Q: What are the two sequences?

A: The target is a bacterial DUF1805 domain-containing protein: MVLVGINYNYTKESEKMNWNNLSKERIELGLPLLIVKGSKGFLACGYINAETCNKTNEACAIVSGVKTHNDMVNAEIKIVSKKAEELGVKVGMKGQAALELFR

The starting design is a 75-residue minibinder: SSNLSEEDRSLIRVLRIYFKPAGASEEDFRLAVRAARRLRRRGVSQADAFRVIMRGLNLFEEGDEDAMRRKLGAQ

Predicted structure:
């Protein structure tokens, strides 16, 4: 349809990042606290300590320098918990790829 | 009732993420949720409700926000 065609890039960008079965969390602290959580683990900003995830055997991966959830999916992972590593998540991986493993 | 705002639901989900690693009981979590909802009903912002509850449980400190600002401000 013409309207759909006019917004095709917006629709295409939305279809590239699949948010199904992922919850996005944002709290407006001085810098935003950001989390994207799947069924198996979560991607978080630097407010979250990956070592805390190790204490509970939880899969988490940390990105930094992010202000939005879209920043997170494009950011490189800096730290992974042991459980996240077991799922195949690695330092240097894009957040989007980690989310496919956490979904 | 089930008339929680999306901000309230998000706050509760974030609180659970912090509580699970801290080893807090389900009862402690339920009390934190009750406190969060009371603060929100009084008009306390989502961010301030988070700060009050998490500082009261020693799970989030004033310095954590400063540390995050310094990390990004070095750009």
């Amino acid at each position: 349809m013409v309207l759909v065609g006019i917004n095709y890039n917006y629709t295409k960008e939305s279809e590239k990042m699949n948010w199904n079965n992922l919850s996005k969390e944002r709290i407006e602290l001085g810098l935003p606290l950001l989390i994207v959580k799947g069924s198996k683990g979560f991607l978080a900003c630097g407010y979250i300590n990956a070592e805390t995830c190790n204490k509970t055997n939880e899969a988490c991966a940390i990105v930094s320098g992010v202000k939005t959830h879209n920043d997170m999916v494009n950011a490189e992972i800096k730290i992974v918990s042991k459980k996240a590593e077991e799922l195949g998540v690695k330092v240097g991986m894009k957040g989007q790829a980690a989310l496919e493993l956490f979904r | 009732s089930s008339n929680l705002s999306e901000e309230d639901r998000s706050l509760i989900r974030v609180l659970r993420i912090y509580f699970k690693p801290a080893g807090a009981s389900e009862e402690d979590f339920r009390l934190a949720v009750r406190a969060a909802r009371r603060l929100r009903r009084r008009g306390v912002s989502q961010a301030d409700a988070f700060r009050v509850i998490m500082r009261g449980l020693n799970l989030f400190e004033e310095g954590d926000e400063d540390a995050m600002r310094r990390k990004l401000g070095a750009q």

Q: Where do they meet?

A: Binder helices 1, 3 and 4 cover a site that includes the target's strand residues E25, I27, L33, I35 and F42, loop residues L29, Y47 and I48, and helical T52 and T56. All structures and outcomes here are computed, with nothing measured.

Q: The first step edits the binder with V14A/A47Q. V14 in helix 1 touches target E25, I27 and I35; A47 in helix 3 grazes I27, E28 and L29. What happens?

A: The modelled interface deteriorates sharply, leaving no reliable pose. Alanine may leave a hydrophobic gap, or glutamine may crowd the target.

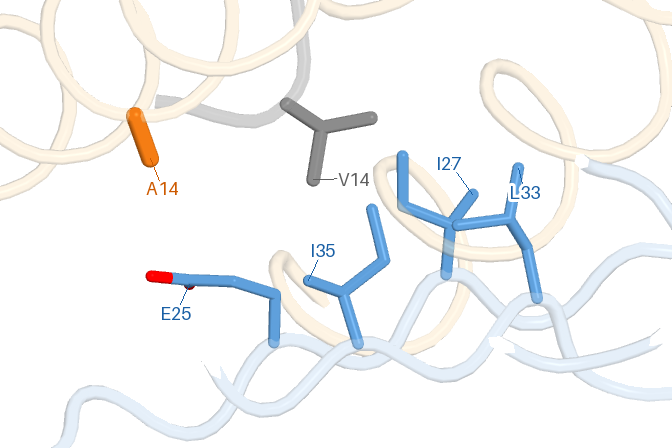
V14A beside target I27 and I35, with the old side chain gray, the new one orange and target residues blue. Throughout, dashed lines are the polar contacts of just the one model drawn; only those that persist from model to model count as bonds in the text.

Q: And V14L/D64W, changing that valine and a loop aspartate that brushes target Y47?

A: It scores far below the start and cannot be placed confidently. Either larger side chain might not fit.

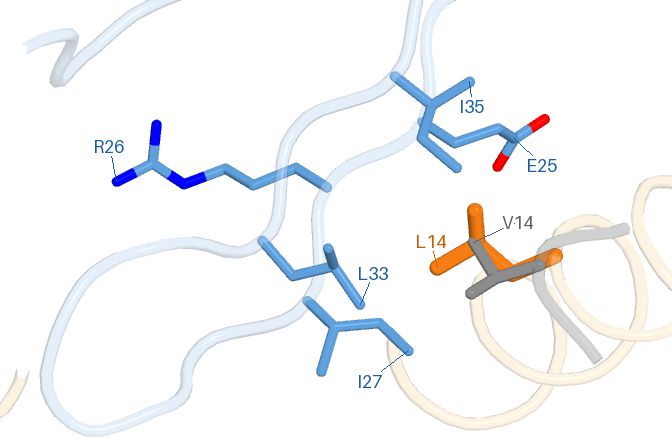
V14L near target I27, L33 and I35.

Q: What about Q46R/E61I in helix 3? Q46 touches target I27; E61 has no steady partner.

A: The modelled interface improves, making this the best design so far. The pose shifts: R46 meets target L29, and I61 meets K55 and T56. Replacing a charge with isoleucine plausibly extends the packing, though either edit could be responsible.

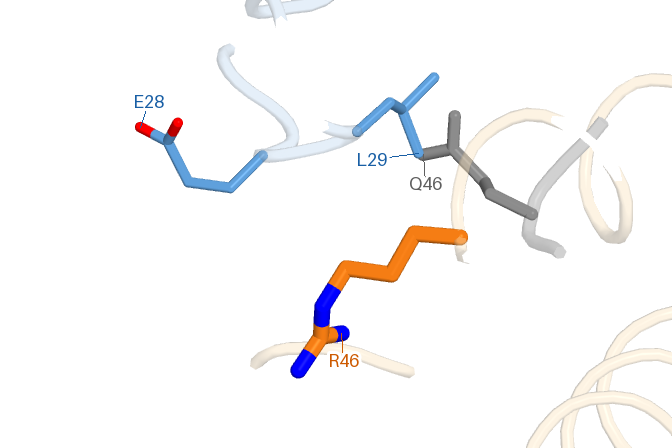
Q46R with target E28 and L29.

Q: Next is F50Q/K71F. F50 in helix 3 now lies against target L29, L33 and Y47; K71 in helix 4 makes no lasting contact.

A: This outperforms the best design so far in silico and replaces it. Q50 touches target I27 and hydrogen-bonds to the E28 backbone, while binder R51 bonds to the L29 backbone. These bonds may offset the lost ring. F71 has no steady target contact.

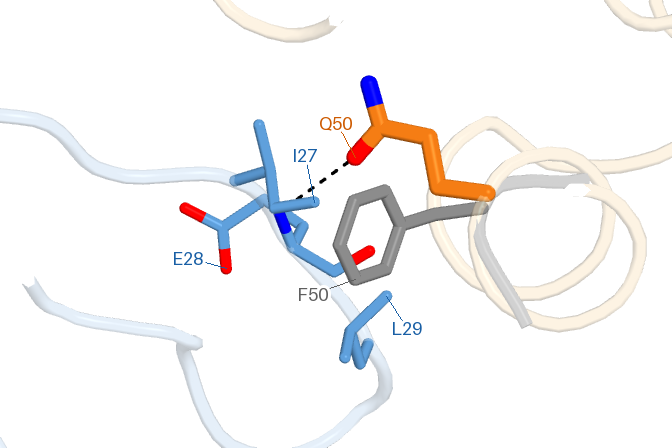
F50Q with target I27, E28 and L29.

Q: Then Y18L/Q50Y? Y18 in helix 1 touches target I48 and T52, hydrogen-bonding to T52 and the N49 backbone. Q50 has the contacts just described.

A: It is expected to be a stronger binder, and both edits carry forward. L18 nestles against target F42 and I48. Y50 covers L29, L33 and Y47 and bonds to the Y47 backbone. Leucine probably suits its nonpolar neighbors, while tyrosine combines a ring with a hydrogen bond.

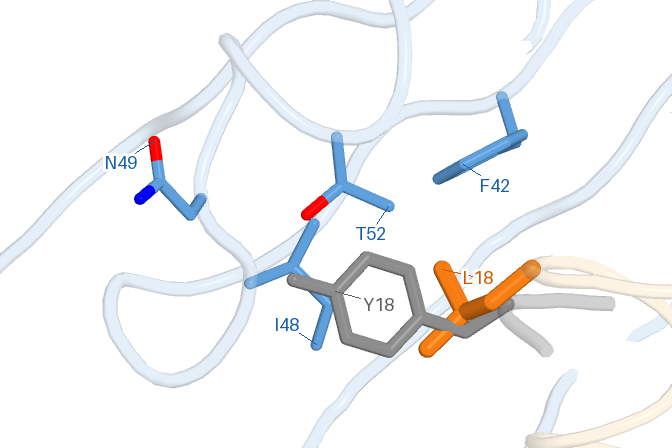
Y18L among target F42, I48, N49 and T52.

Q: How does I17V/Y50W fare? It changes that tyrosine and helix 1's I17, which contacts target I35, K37 and F42.

A: It scores about level, so the best design so far stays. V17 keeps the same partners; W50 keeps the backbone bond and shifts its packing from target Y47 to I48. Similar chemistry seems sufficient.

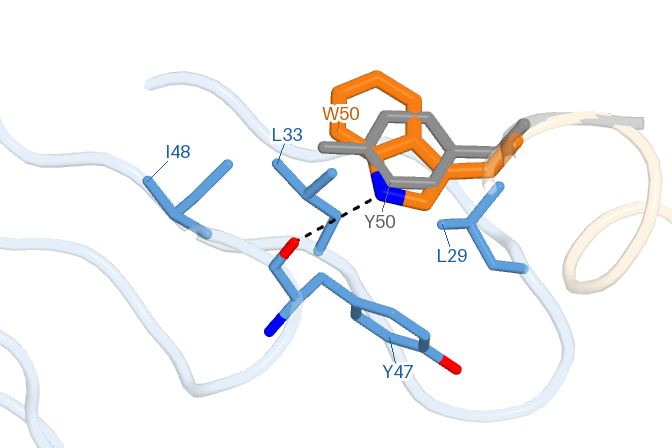
Y50W beside target L29, L33, Y47 and I48.

Q: And V14D/I17A? V14 now touches target I27, L33 and I35, next to I17's patch.

A: By the model, it is far less likely to bind, and no dependable pose emerges. Burying a charge while shortening its neighbor probably spoils the hydrophobic packing.

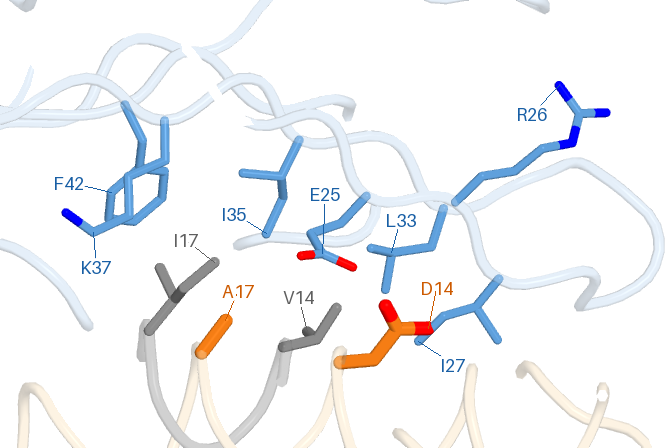
V14D/I17A facing target I27, L33, I35 and F42.

Q: What of R13I/P21E in helix 1? R13 forms a salt bridge with target E25; P21 touches E58.

A: It underperforms heavily in silico. The pose shifts, I13 touches target E25 without the bridge, and E21 meets T52 and T56. Losing the charge pair, or introducing an acid near E58, may explain it.

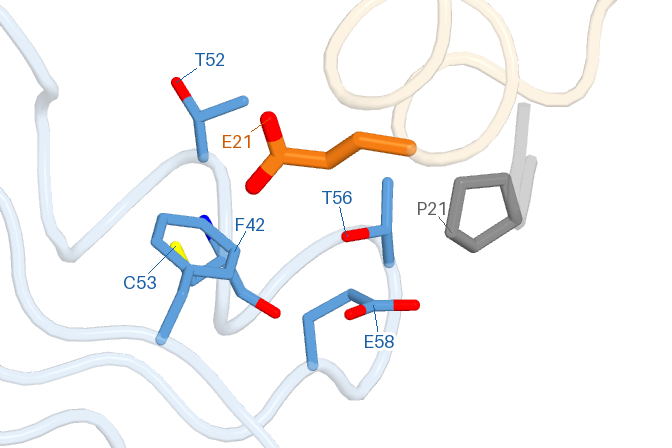
P21E near target T52, T56 and E58.

Q: P21Y/Y50V changes the same proline and the tyrosine covering target L29, L33 and Y47. The result?

A: The modelled interface deteriorates greatly. In a shifted pose, Y21 gains many partners, including target F42, I48 and T52, but V50 reaches only I27 and L29, and binder V14 loses L33 and I35. The gains apparently cannot compensate.

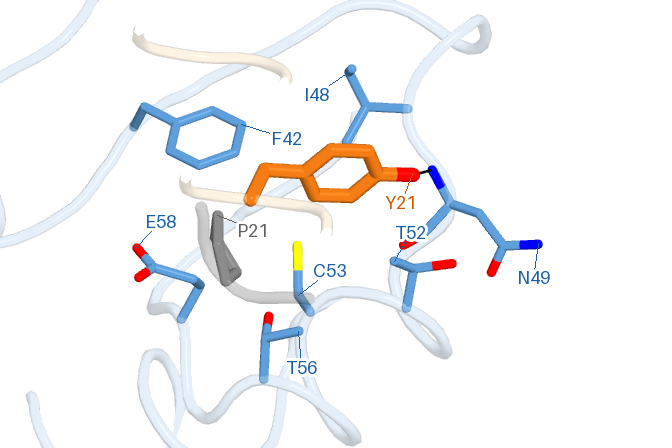
P21Y among target F42, I48, T52 and T56.

Q: What about S10Y/Y50L, changing that tyrosine and a helix 1 serine that skims target E25, R26 and I27?

A: It scores far below the best design so far, without a trustworthy pose. Leucine cannot supply Y50's side-chain hydrogen bond, and Y10 may be too bulky.

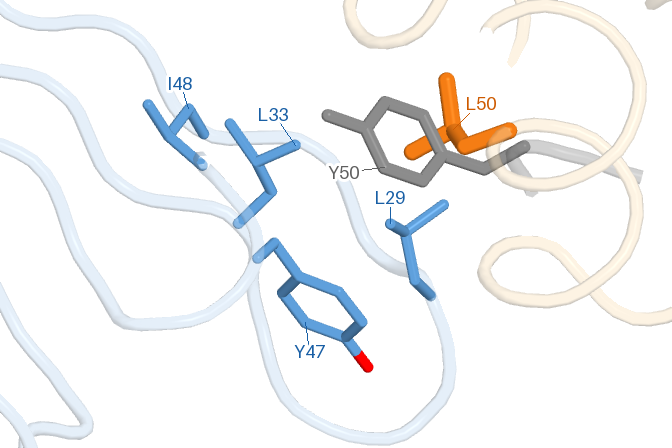
Y50L beside target L29, L33 and Y47.

Q: And L11I/A47L? L11 in helix 1 rests on target I27, and A47 on L29.

A: A much weaker binder is expected, with no convincing placement. Both remain hydrophobic, so shape is the likely problem: different branching at 11 or extra bulk at 47.

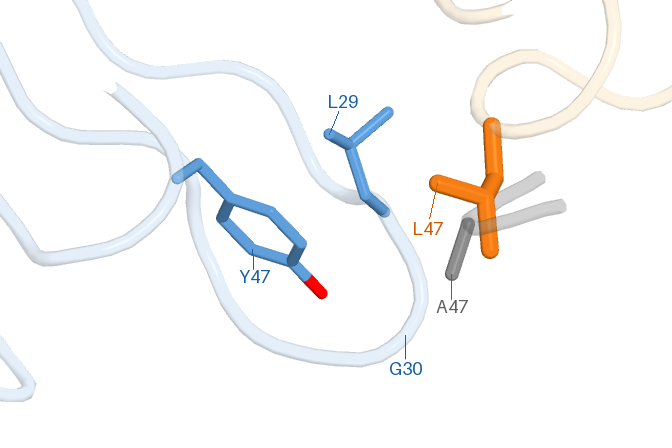
A47L near target L29, G30 and Y47.

Q: Next, L18E/P21E. L18 contacts target F42 and I48, and P21 contacts E58.

A: By the model, binding becomes far less likely. The binder adopts a different pose, with E18 grazing target M93 and A97 and E21 forming a salt bridge to K94. The original, largely nonpolar patch probably disfavors these acids.

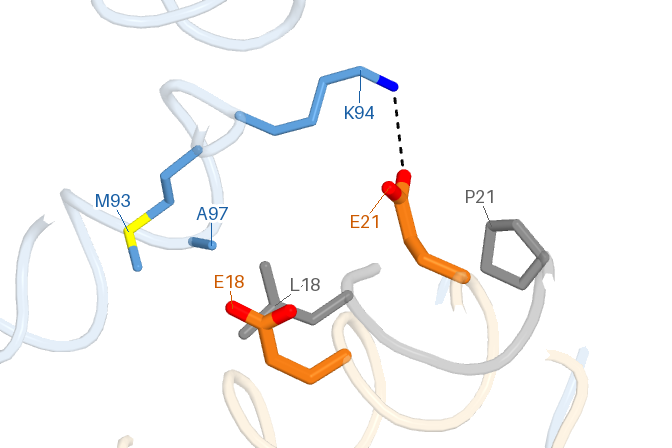
L18E/P21E with target M93, K94 and A97.

Q: How about A47G/N58A in helix 3? A47 touches target L29; binder N58 only brushes T52.

A: The modelled interface is essentially unchanged, and neither edit is kept. G47 makes a backbone-to-backbone hydrogen bond with target L29, perhaps making up for the missing methyl. A58 has no steady partner.

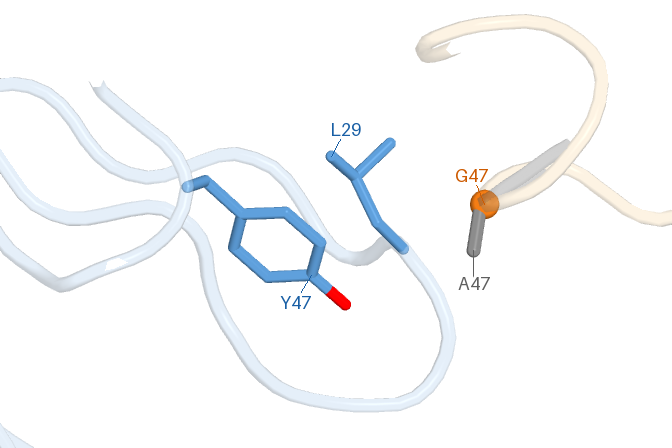
A47G beside target L29 and Y47.

Q: And I17Q/Y50L? I17 meets target I35, K37 and F42, while Y50 meets L29, L33 and Y47.

A: It underperforms badly in silico, and the pose is uncertain. A polar amide may suit I17's patch poorly, though the earlier Y50L variant also loses its pose.

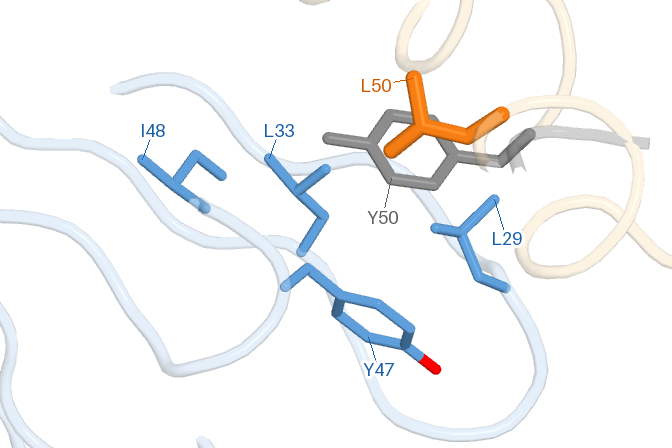
Y50L against target L29, L33, Y47 and I48.

Q: What does L18I/R46V do? L18 lies against target F42 and I48, and R46 against L29.

A: It scores below the best design so far. I18 keeps target I48 but loses F42, and V46 scarcely reaches I27. Both replacements seem to lack the necessary reach.

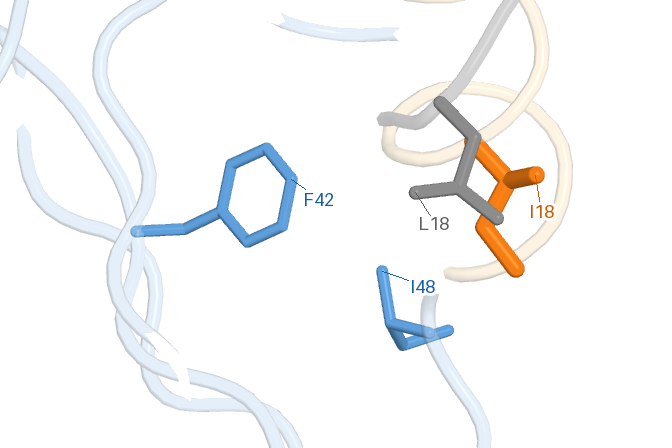
L18I with target F42 and I48.

Q: And L18F/R46M, replacing those same two residues?

A: The modelled interface deteriorates severely, with no credible pose. The cause is unclear, especially since earlier designs accommodate a tyrosine ring at 18.

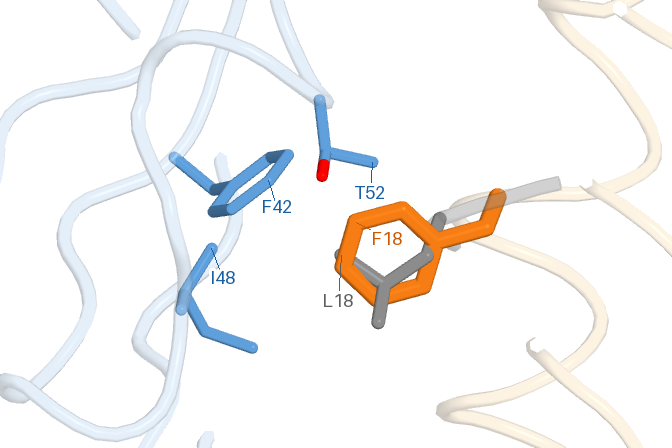
L18F near target F42, I48 and T52.

Q: What about R46Q/I61Y? R46 touches target L29, and I61 touches T52, K55 and T56.

A: It is expected to be a weaker binder. Q46 has no steady contact. Y61 keeps target T52 and bonds through its backbone to K55, but loses T56. Reduced packing at either position could explain the decline.

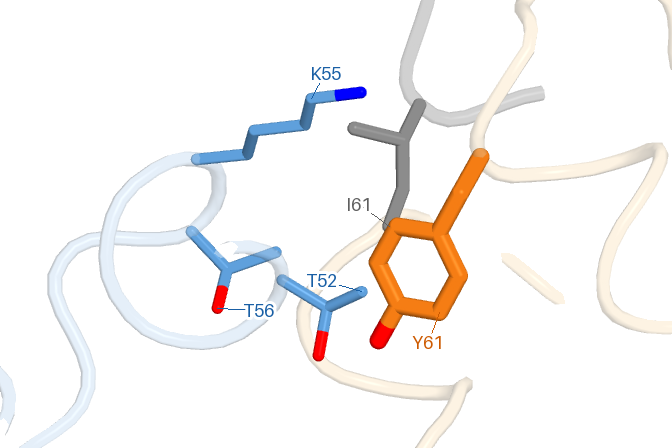
I61Y beside target T52, K55 and T56.

Q: Which design is best overall?

A: The one from the Y18L/Q50Y step, carrying Y18L/Q46R/F50Y/E61I/K71F relative to the start. It scores far above the starting design, and its predicted interface is confident: SSNLSEEDRSLIRVLRILFKPAGASEEDFRLAVRAARRLRRRGVSRADAYRVIMRGLNLFIEGDEDAMRRFLGAQ

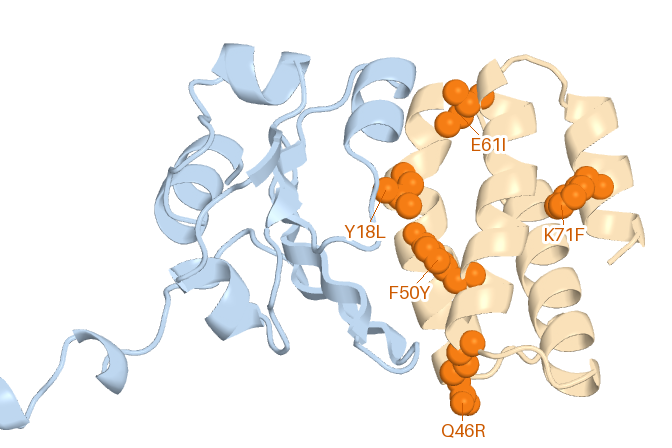
The final complex, with the target pale blue, the binder pale orange and side chains that differ from the start as orange spheres.

Q: What does this target want from a binder?

A: Because the edits come in pairs, individual preferences are inferences. The predictions favor medium-sized aliphatic side chains along binder helix 1: L11 on target I27, V14 on I27, L33 and I35, isoleucine or valine at 17 on I35 and F42, and L18 on F42 and I48. Beside them, R13 pairs with target E25.

On helix 3, they favor tyrosine or tryptophan at 50, covering target L29 and L33 and bonding to the Y47 backbone, although glutamine serves in an earlier design. They also favor R46 and a small residue at 47 against target L29, with I61 against T52, K55 and T56.

They disfavor variants with acids at binder positions 14, 18 or 21, a resized V14, alanine or glutamine at 17, bulk at 47, or valine or leucine at 50.